Designing a minibinder against a TlpA family protein disulfide reductase

The target is a TlpA family protein disulfide reductase from Geodermatophilaceae: MGSDQGGLPDLQLPCLGAGPDVSLTHLAGRPTLINLWASWCGPCREEMPLLQDAFEEDGDQIRFLGIVTRDEPSVAIDFASTIGADYPHAVDTDGALLDALGVPGLPVTLAVDASGRIVAKQIGQMDASELASLMDALMETPPTEGPTR

The starting minibinder is: QYYKYTEEELRNAARYMYLELRRKMSPEEIEEISVEEFRRRYGDLYPVFRQMTPEQVEEIAEELLREEGGEGLEEFRRLIEEIASQ

This is the structural model for those sequences.
């Protein structure tokens, strides 16, 4: 099974703050950009304003989801609030998603198509061009149900 | 390229790691963690702790004692001090 062709692991993660748990296998229906981060991760902090800008611009077409990875939820809430990262976040204190991906560390950003499959990923800090490439990959992937463009 | 962590990032890393270890291990088990084992298991956090000064380790340990209680804290403090001395 190729990792670039695989789906997300069967994980159910608590919402950061108020809200329902997030099931990673129940994201189908919309393209999703998933960003794994932690409050202690400097490169994560540096890139998150780019993600917020993209969320403000395209968030009605693309779901944005942050995954607080190997971090304390109370600290992560304060951190996300300070940065102004307003898209939804879920909590993965044990780092199970990061482990399942088999990548060396944070940050990681995943492009997940409307069928729930990972179609692209960026390992490490991204700049605006790299984020745009992930977004373009979501727009180029044929949907199982026609997402709006 | 070497990232320089802020004091807040150092504090956040330490809080996470202390509470995670305390949740999973007894103080005796924390005492037994070698730097090499920590680096293998928690490689993403290892570089953060290597940047801590002795003053920062002490200050953060005092904060954790106040806010979270002290079970396993001395063992954790010694581990982080050893990592920081690498």
């Amino acid at each position: 099974m190729g990792s670039d062709q695989g789906g997300l692991p069967d994980l159910q993660l608590p919402c950061l703050g108020a809200g329902p748990d997030v099931s990673l296998t129940h994201l189908a229906g919309r393209p999703t950009l998933i960003n794994l981060w932690a409050s202690w991760c400097g490169p994560c902090r540096e890139e998150m304003p780019l993600l917020q800008d993209a969320f403000e611009e395209d968030g009605d077409q693309i779901r944005f989801l942050g995954i607080v990875t190997r971090d304390e939820p109370s600290v992560a809430i304060d951190f996300a609030s300070t940065i102004g990262a307003d898209y939804p976040h879920a909590v993965d204190t044990d780092g199970a998603l990061l482990d399942a991906l088999g990548v060396p560390g944070l940050p990681v950003t995943l492009a997940v198509d409307a069928s729930g499959r990972i179609v692209a990923k960026q390992i490490g800090q991204m700049d605006a061009s790299e984020l745009a490439s992930l977004m373009d990959a979501l727009m180029e992937t044929p949907p199982t149900e026609g997402p709006t463009r | 390229q070497y990232y320089k962590y802020t004091e807040e990032e150092l504090r956040n890393a330490a809080r996470y790691m202390y509470l995670e270890l305390r949740r999973k291990m007894s103080p005796e088990e924390i005492e037994e963690i070698s730097v090499e084992e920590f680096r293998r298991r928690y490689g993403d956090l290892y570089p953060v702790f290597r940047q801590m000064t002795p003053e920062q380790v002490e200050e953060i340990a005092e904060e954790l004692l106040r806010e979270e209680g002290g079970e396993g804290l001395e063992e954790f403090r010694r581990l982080i001090e050893e990592i920081a001395s690498q």

Every structure and binding outcome here is predicted by computation, and none is measured.

What does Y3->R do to the binder? Y3, in a loop, lies against the target's G42 and P43 and hydrogen bonds to its R45. The mutant ranks far worse than the starting sequence, and the model cannot place it reliably. Arginine probably fits poorly because it gives up the ring and brings a positive charge toward R45.

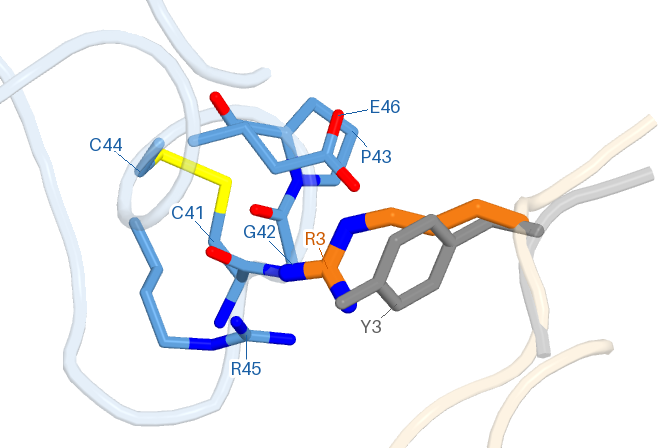
Y3->R is overlaid on the parent's pose near target G42, P43 and R45, with the old side chain gray, the new one orange and target residues blue. In every panel, a dashed line is a polar contact in that particular model; the text goes by what most predictions agree on, which may be fewer bonds.

How does the pair N12->S/Y16->K fare in the binder's first helix? N12 hydrogen bonds to target S39 and touches W40 and V75, while Y16 rests against target R70 and D71 and hydrogen bonds to the backbone of T93. Predicted binding is much weaker, with no dependable arrangement of the complex. Either lost set of contacts could be responsible.

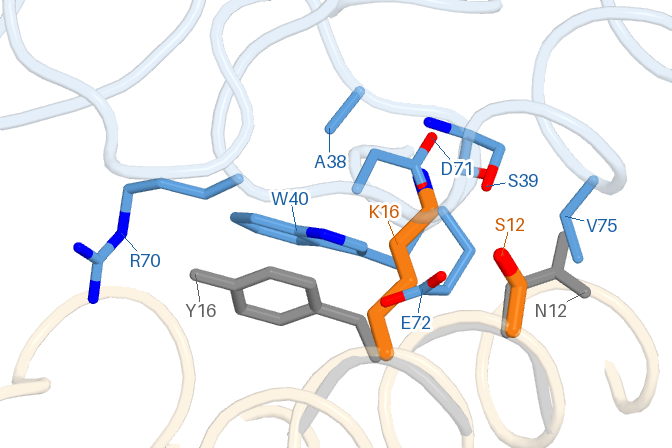
N12->S/Y16->K is overlaid on the parent's pose beside target S39, W40, R70 and D71.

Can a small, neutral side chain, Y3->N, take over the tyrosine's contacts with target G42, P43 and R45? The substitution is computed to be highly unfavorable, and the binder's position becomes uncertain. Asparagine adds no charge, so the loss of the ring is a likelier explanation for both results here than repulsion alone.

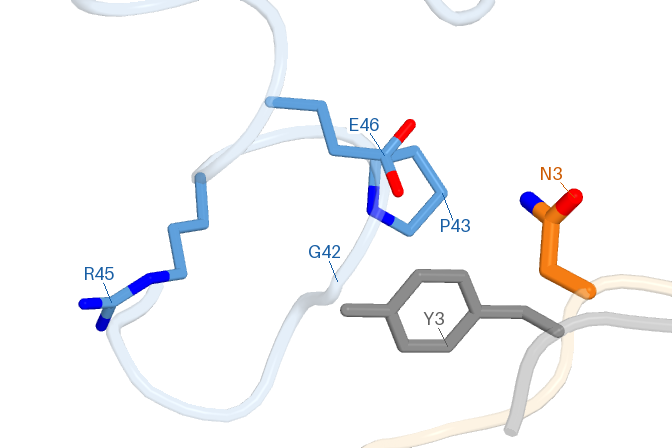
Y3->N is shown with target G42, P43, R45 and E46.

What about D44->I, in the binder's third helix? The aspartate touches target W40 and forms a salt bridge with R70. This mutant ranks better and becomes the parent sequence. I44 still meets W40 and R70, and also reaches target G105 and L106. An exposed tryptophan and a nearby leucine offer a greasy surface, and covering it apparently outweighs the salt bridge.

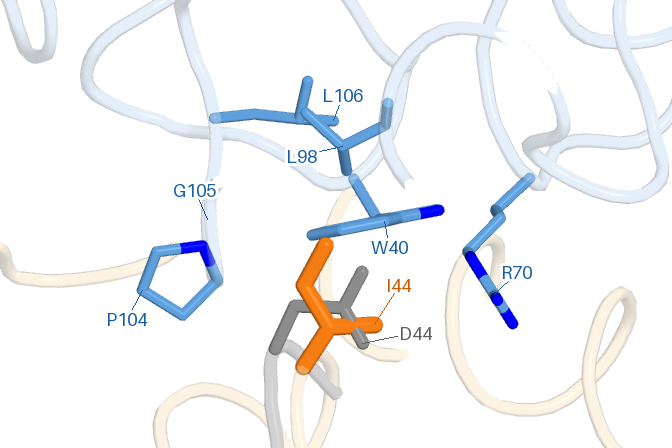
D44->I is shown among target W40, R70, G105 and L106.

What happens with L19->E, where a leucine of the first helix leans on the target's E72? The mutant is less likely to bind, by the model, so leucine stays. E19 keeps the contact, but now two negative side chains lie together, and their repulsion is the probable cost.

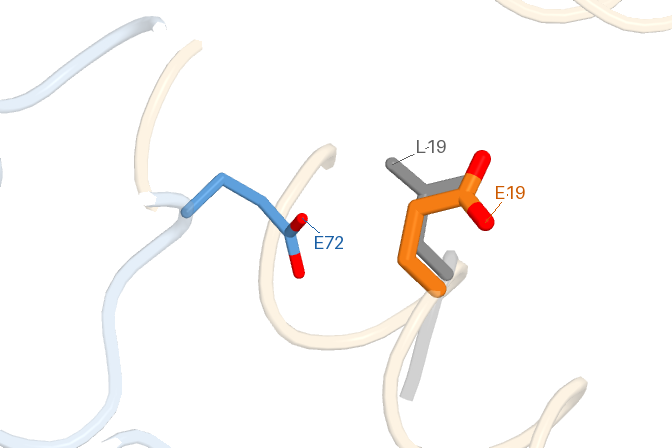
L19->E is shown next to target E72.

Is E9->L a good exchange? E9, early in the first helix, touches target W40 and pairs with the positive charge of R45. It is computed to be very unfavorable, and no trustworthy complex emerges. Leucine might suit the tryptophan, but it cannot form a salt bridge, which suggests that the charge matters here.

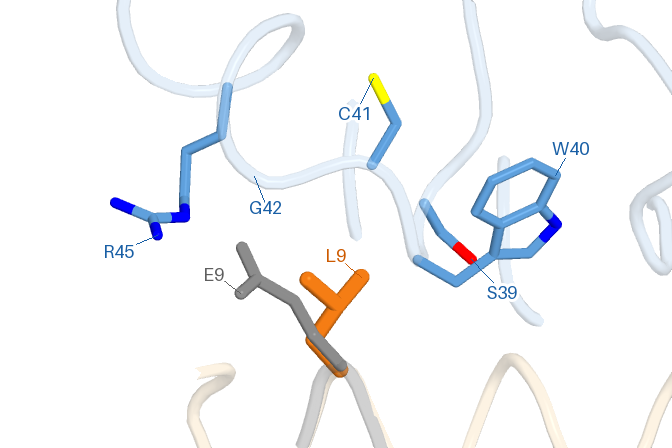
E9->L is overlaid on the parent's pose near target W40 and R45.

Where does N12->V leave the binder? In the parent sequence, N12 hydrogen bonds to target S39 and sits against W40 and V75. Predicted binding is weaker. Valine still touches W40 and V75 but loses the hydrogen bond, and farther along the helix the binder's L19 and R23 both lose contact with target E72. A branched side chain that is less comfortable in a helix may be shifting the fit.

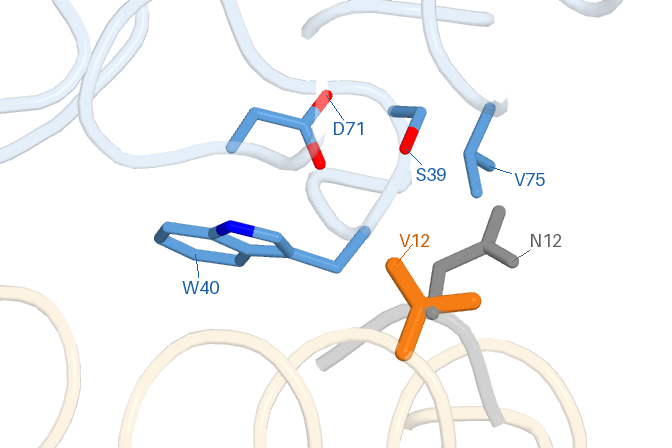
N12->V is shown with target S39, W40 and V75.

And E20->R, at a first-helix position where the binder's glutamate sits near another acid, the target's D94? The mutant ranks far worse, and the model finds no convincing placement for it. Reversing the charge might have been expected to help, and the contacts do not explain the result. The target's R70 is also nearby, so one repulsion may be replacing another.

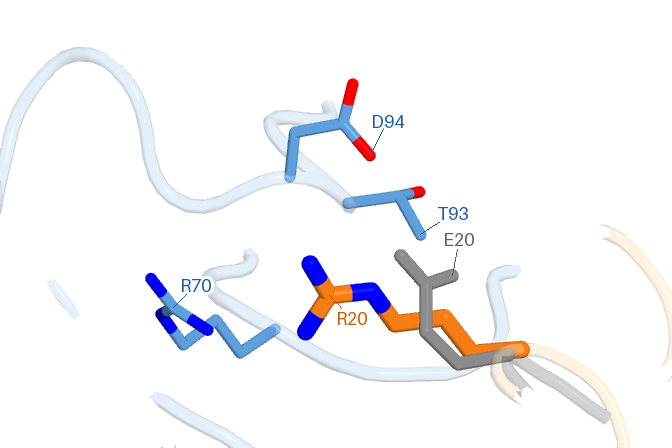
E20->R is overlaid on the parent's pose near target R70, T93 and D94.

What comes of T6->V/E9->M? The binder's loop residue T6 only grazes target R45, whereas E9 forms a salt bridge with it and touches W40. By the model, this mutant is much less likely to bind, and its pose is unresolved. The substitutions cannot be separated, though the result echoes E9->L: a nonpolar residue again replaces the partner of R45.

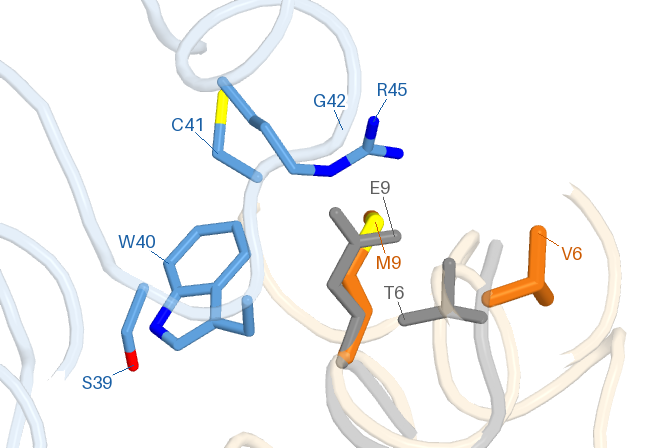
T6->V/E9->M is overlaid on the parent's pose around target W40 and R45.

How do the two loop substitutions Y3->N/T6->E behave together? In the current parent sequence, Y3 lies against target P43 and hydrogen bonds to Q125, and T6 brushes R45. Predicted binding falls sharply, leaving no reliable structure for the complex. Y3->N was already very unfavorable alone, and a glutamate near R45 evidently does not make up for it.

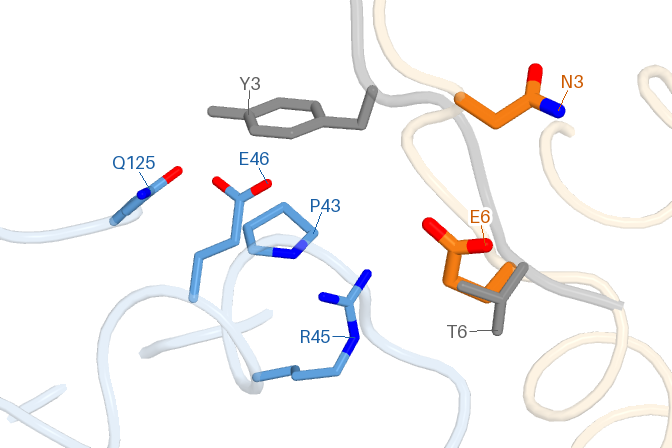
Y3->N/T6->E is overlaid on the parent's pose beside target P43, R45 and Q125.

What should we expect from E9->D/E59->R? E9 touches target W40 and bridges to R45, while E59, in the binder's fourth helix, has no consistent contact with the target. The pair is computed to be favorable, and both substitutions enter the parent sequence. D9 keeps the same partners, R59 makes no lasting contact, and the binder's Y3 regains its hydrogen bond to R45. The shorter acid may position R45 better, but neither substitution is tested alone, so neither can take the credit.

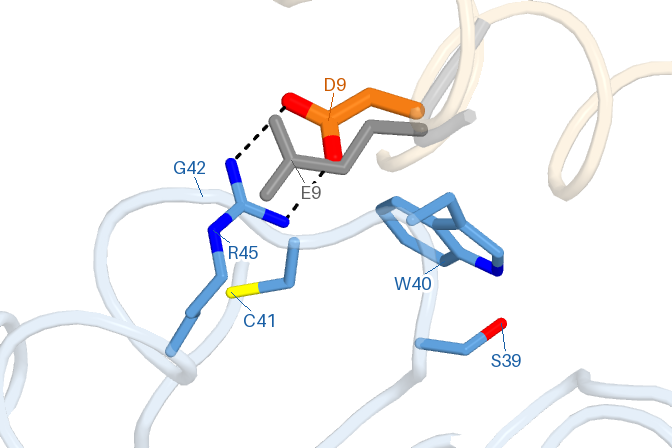
E9->D is shown with target W40 and R45.

Can one aromatic ring stand in for another, as in Y16->H? The binder's Y16 now lies along target R70, D71 and T93, hydrogen bonding to R70 and to the backbone of T93. The mutant ranks far worse and cannot be docked with any certainty. Histidine is shorter and lacks the hydroxyl, so it probably cannot span the same partners.

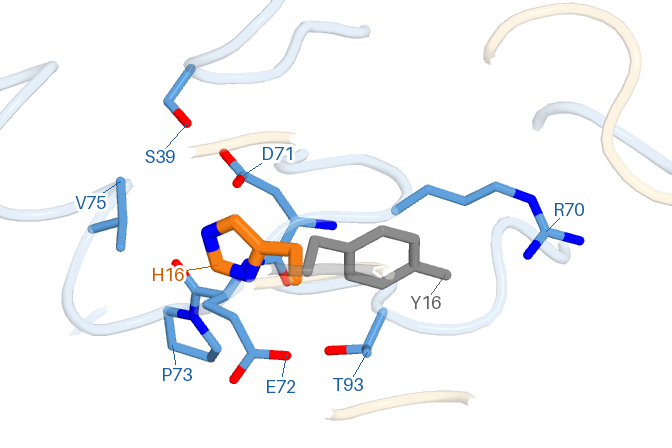
Y16->H is overlaid on the parent's pose among target R70, D71 and T93.

What if Y16->A trims that same side chain, with its bonds to target R70 and T93, to a methyl group? This is computed to be strongly unfavorable, and the model settles on no clear pose. Alanine favors helices, so the trouble more likely lies in the missing ring and hydrogen bonds than in the fold.

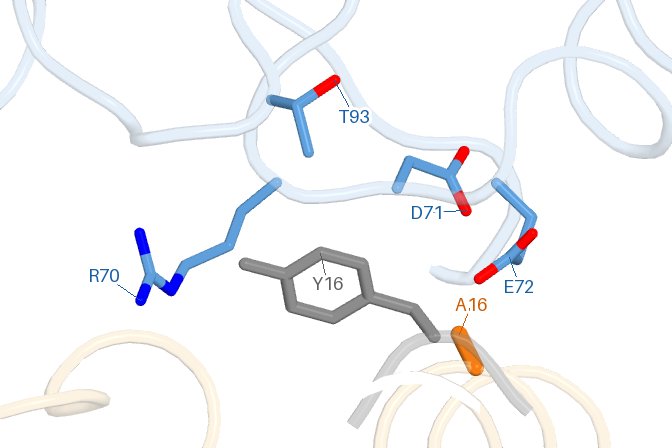
Y16->A is shown with target R70, D71, E72 and T93.

How does E20->Y compare with the glutamate, which still sits near the negative charge of target D94? Predicted binding is stronger, and the tyrosine is carried forward. Y20 settles against target T93 and D94 and hydrogen bonds to D94. It seems to remove a repulsion and add a well-matched contact, without introducing the positive charge that arginine did.

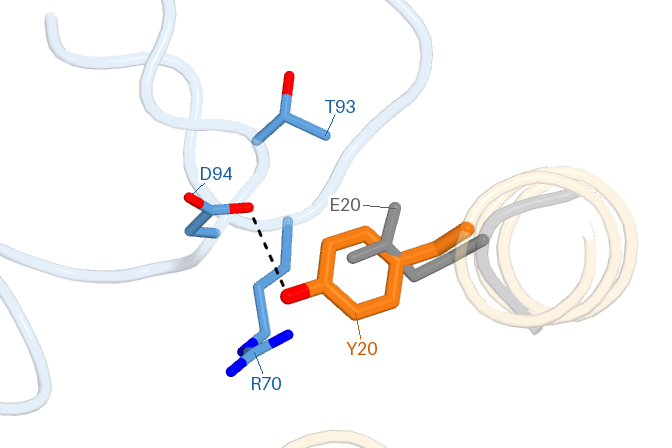
E20->Y is shown beside target R70, T93 and D94.

What does Y20->L do to that contact with target T93 and the hydrogen bond to D94? The mutant ranks worse than its tyrosine parent. Leucine makes only glancing contact with target R70, T93 and D94. Both residues are neutral, so the tyrosine's reach and hydroxyl appear to contribute something beyond removing the acid.

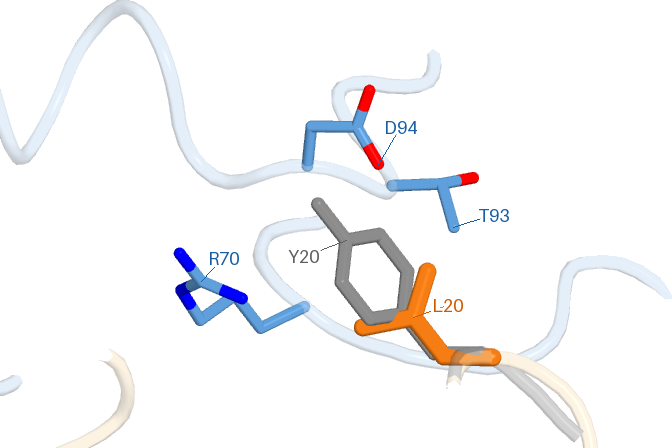
Y20->L is shown near target R70, T93 and D94.

With Y20 in place, how does Y16->A fare? The binder's Y16 still rests on target R70 and D71 and hydrogen bonds to R70 and the T93 backbone. The mutant is far less likely to bind, by the model. This time a pose is predicted, but A16 touches only D71, and the binder's N12 loses contact with target V75. The neighboring tyrosine apparently cannot do the work of Y16.

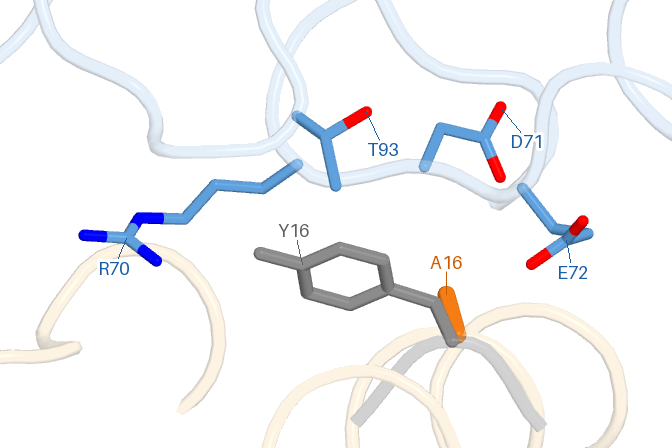
Y16->A is shown against target R70, D71, E72 and T93.

The best design overall carries E9->D/E20->Y/D44->I/E59->R. It ranks far better than the starting sequence, and its interface is predicted with confidence: QYYKYTEEDLRNAARYMYLYLRRKMSPEEIEEISVEEFRRRYGILYPVFRQMTPEQVERIAEELLREEGGEGLEEFRRLIEEIASQ

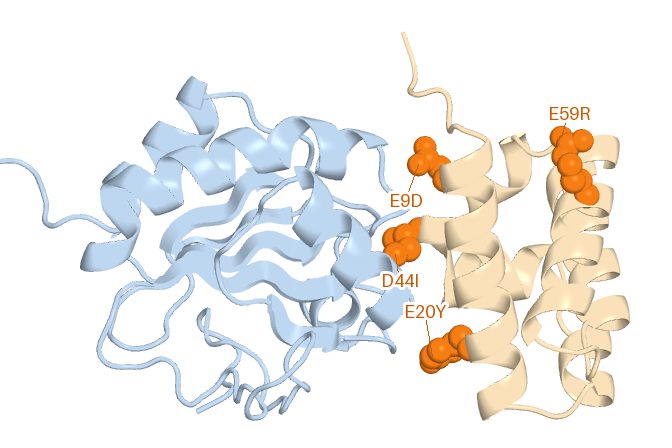
The whole final complex is shown with the target pale blue, the binder pale orange and the side chains that differ from the start as orange spheres.

So what does this target want from a binder? The predictions favor a largely nonpolar cover for the target's W40, supplied by binder A13, I44, L45 and V48, with I44 also reaching target R70, L98 and L106. At the edge of that patch they favor an acid at binder position 9 to pair with target R45, and asparagine over valine at position 12, although its hydrogen bond to S39 is absent from the final model.

They also favor tyrosine at binder positions 3, 16 and 20, where a ring supplies surface and a hydroxyl can supply hydrogen bonds. Y3 meets the target's G42, P43 and R45, Y16 its R70, D71 and T93, and Y20 its T93 and D94. The binder's L19 rests against target E72, while R23 and K24 form salt bridges with E72 and D94, though these two basic residues are never varied.

The predictions argue against giving up the tyrosine at binder position 3 or 16, making position 9 nonpolar, placing an acid at 19, or choosing arginine or leucine over tyrosine at 20. Charge alone is an incomplete guide: the model prefers to lose the salt bridge at position 44 and to keep the one at position 9, so each has to be judged by the surface around it.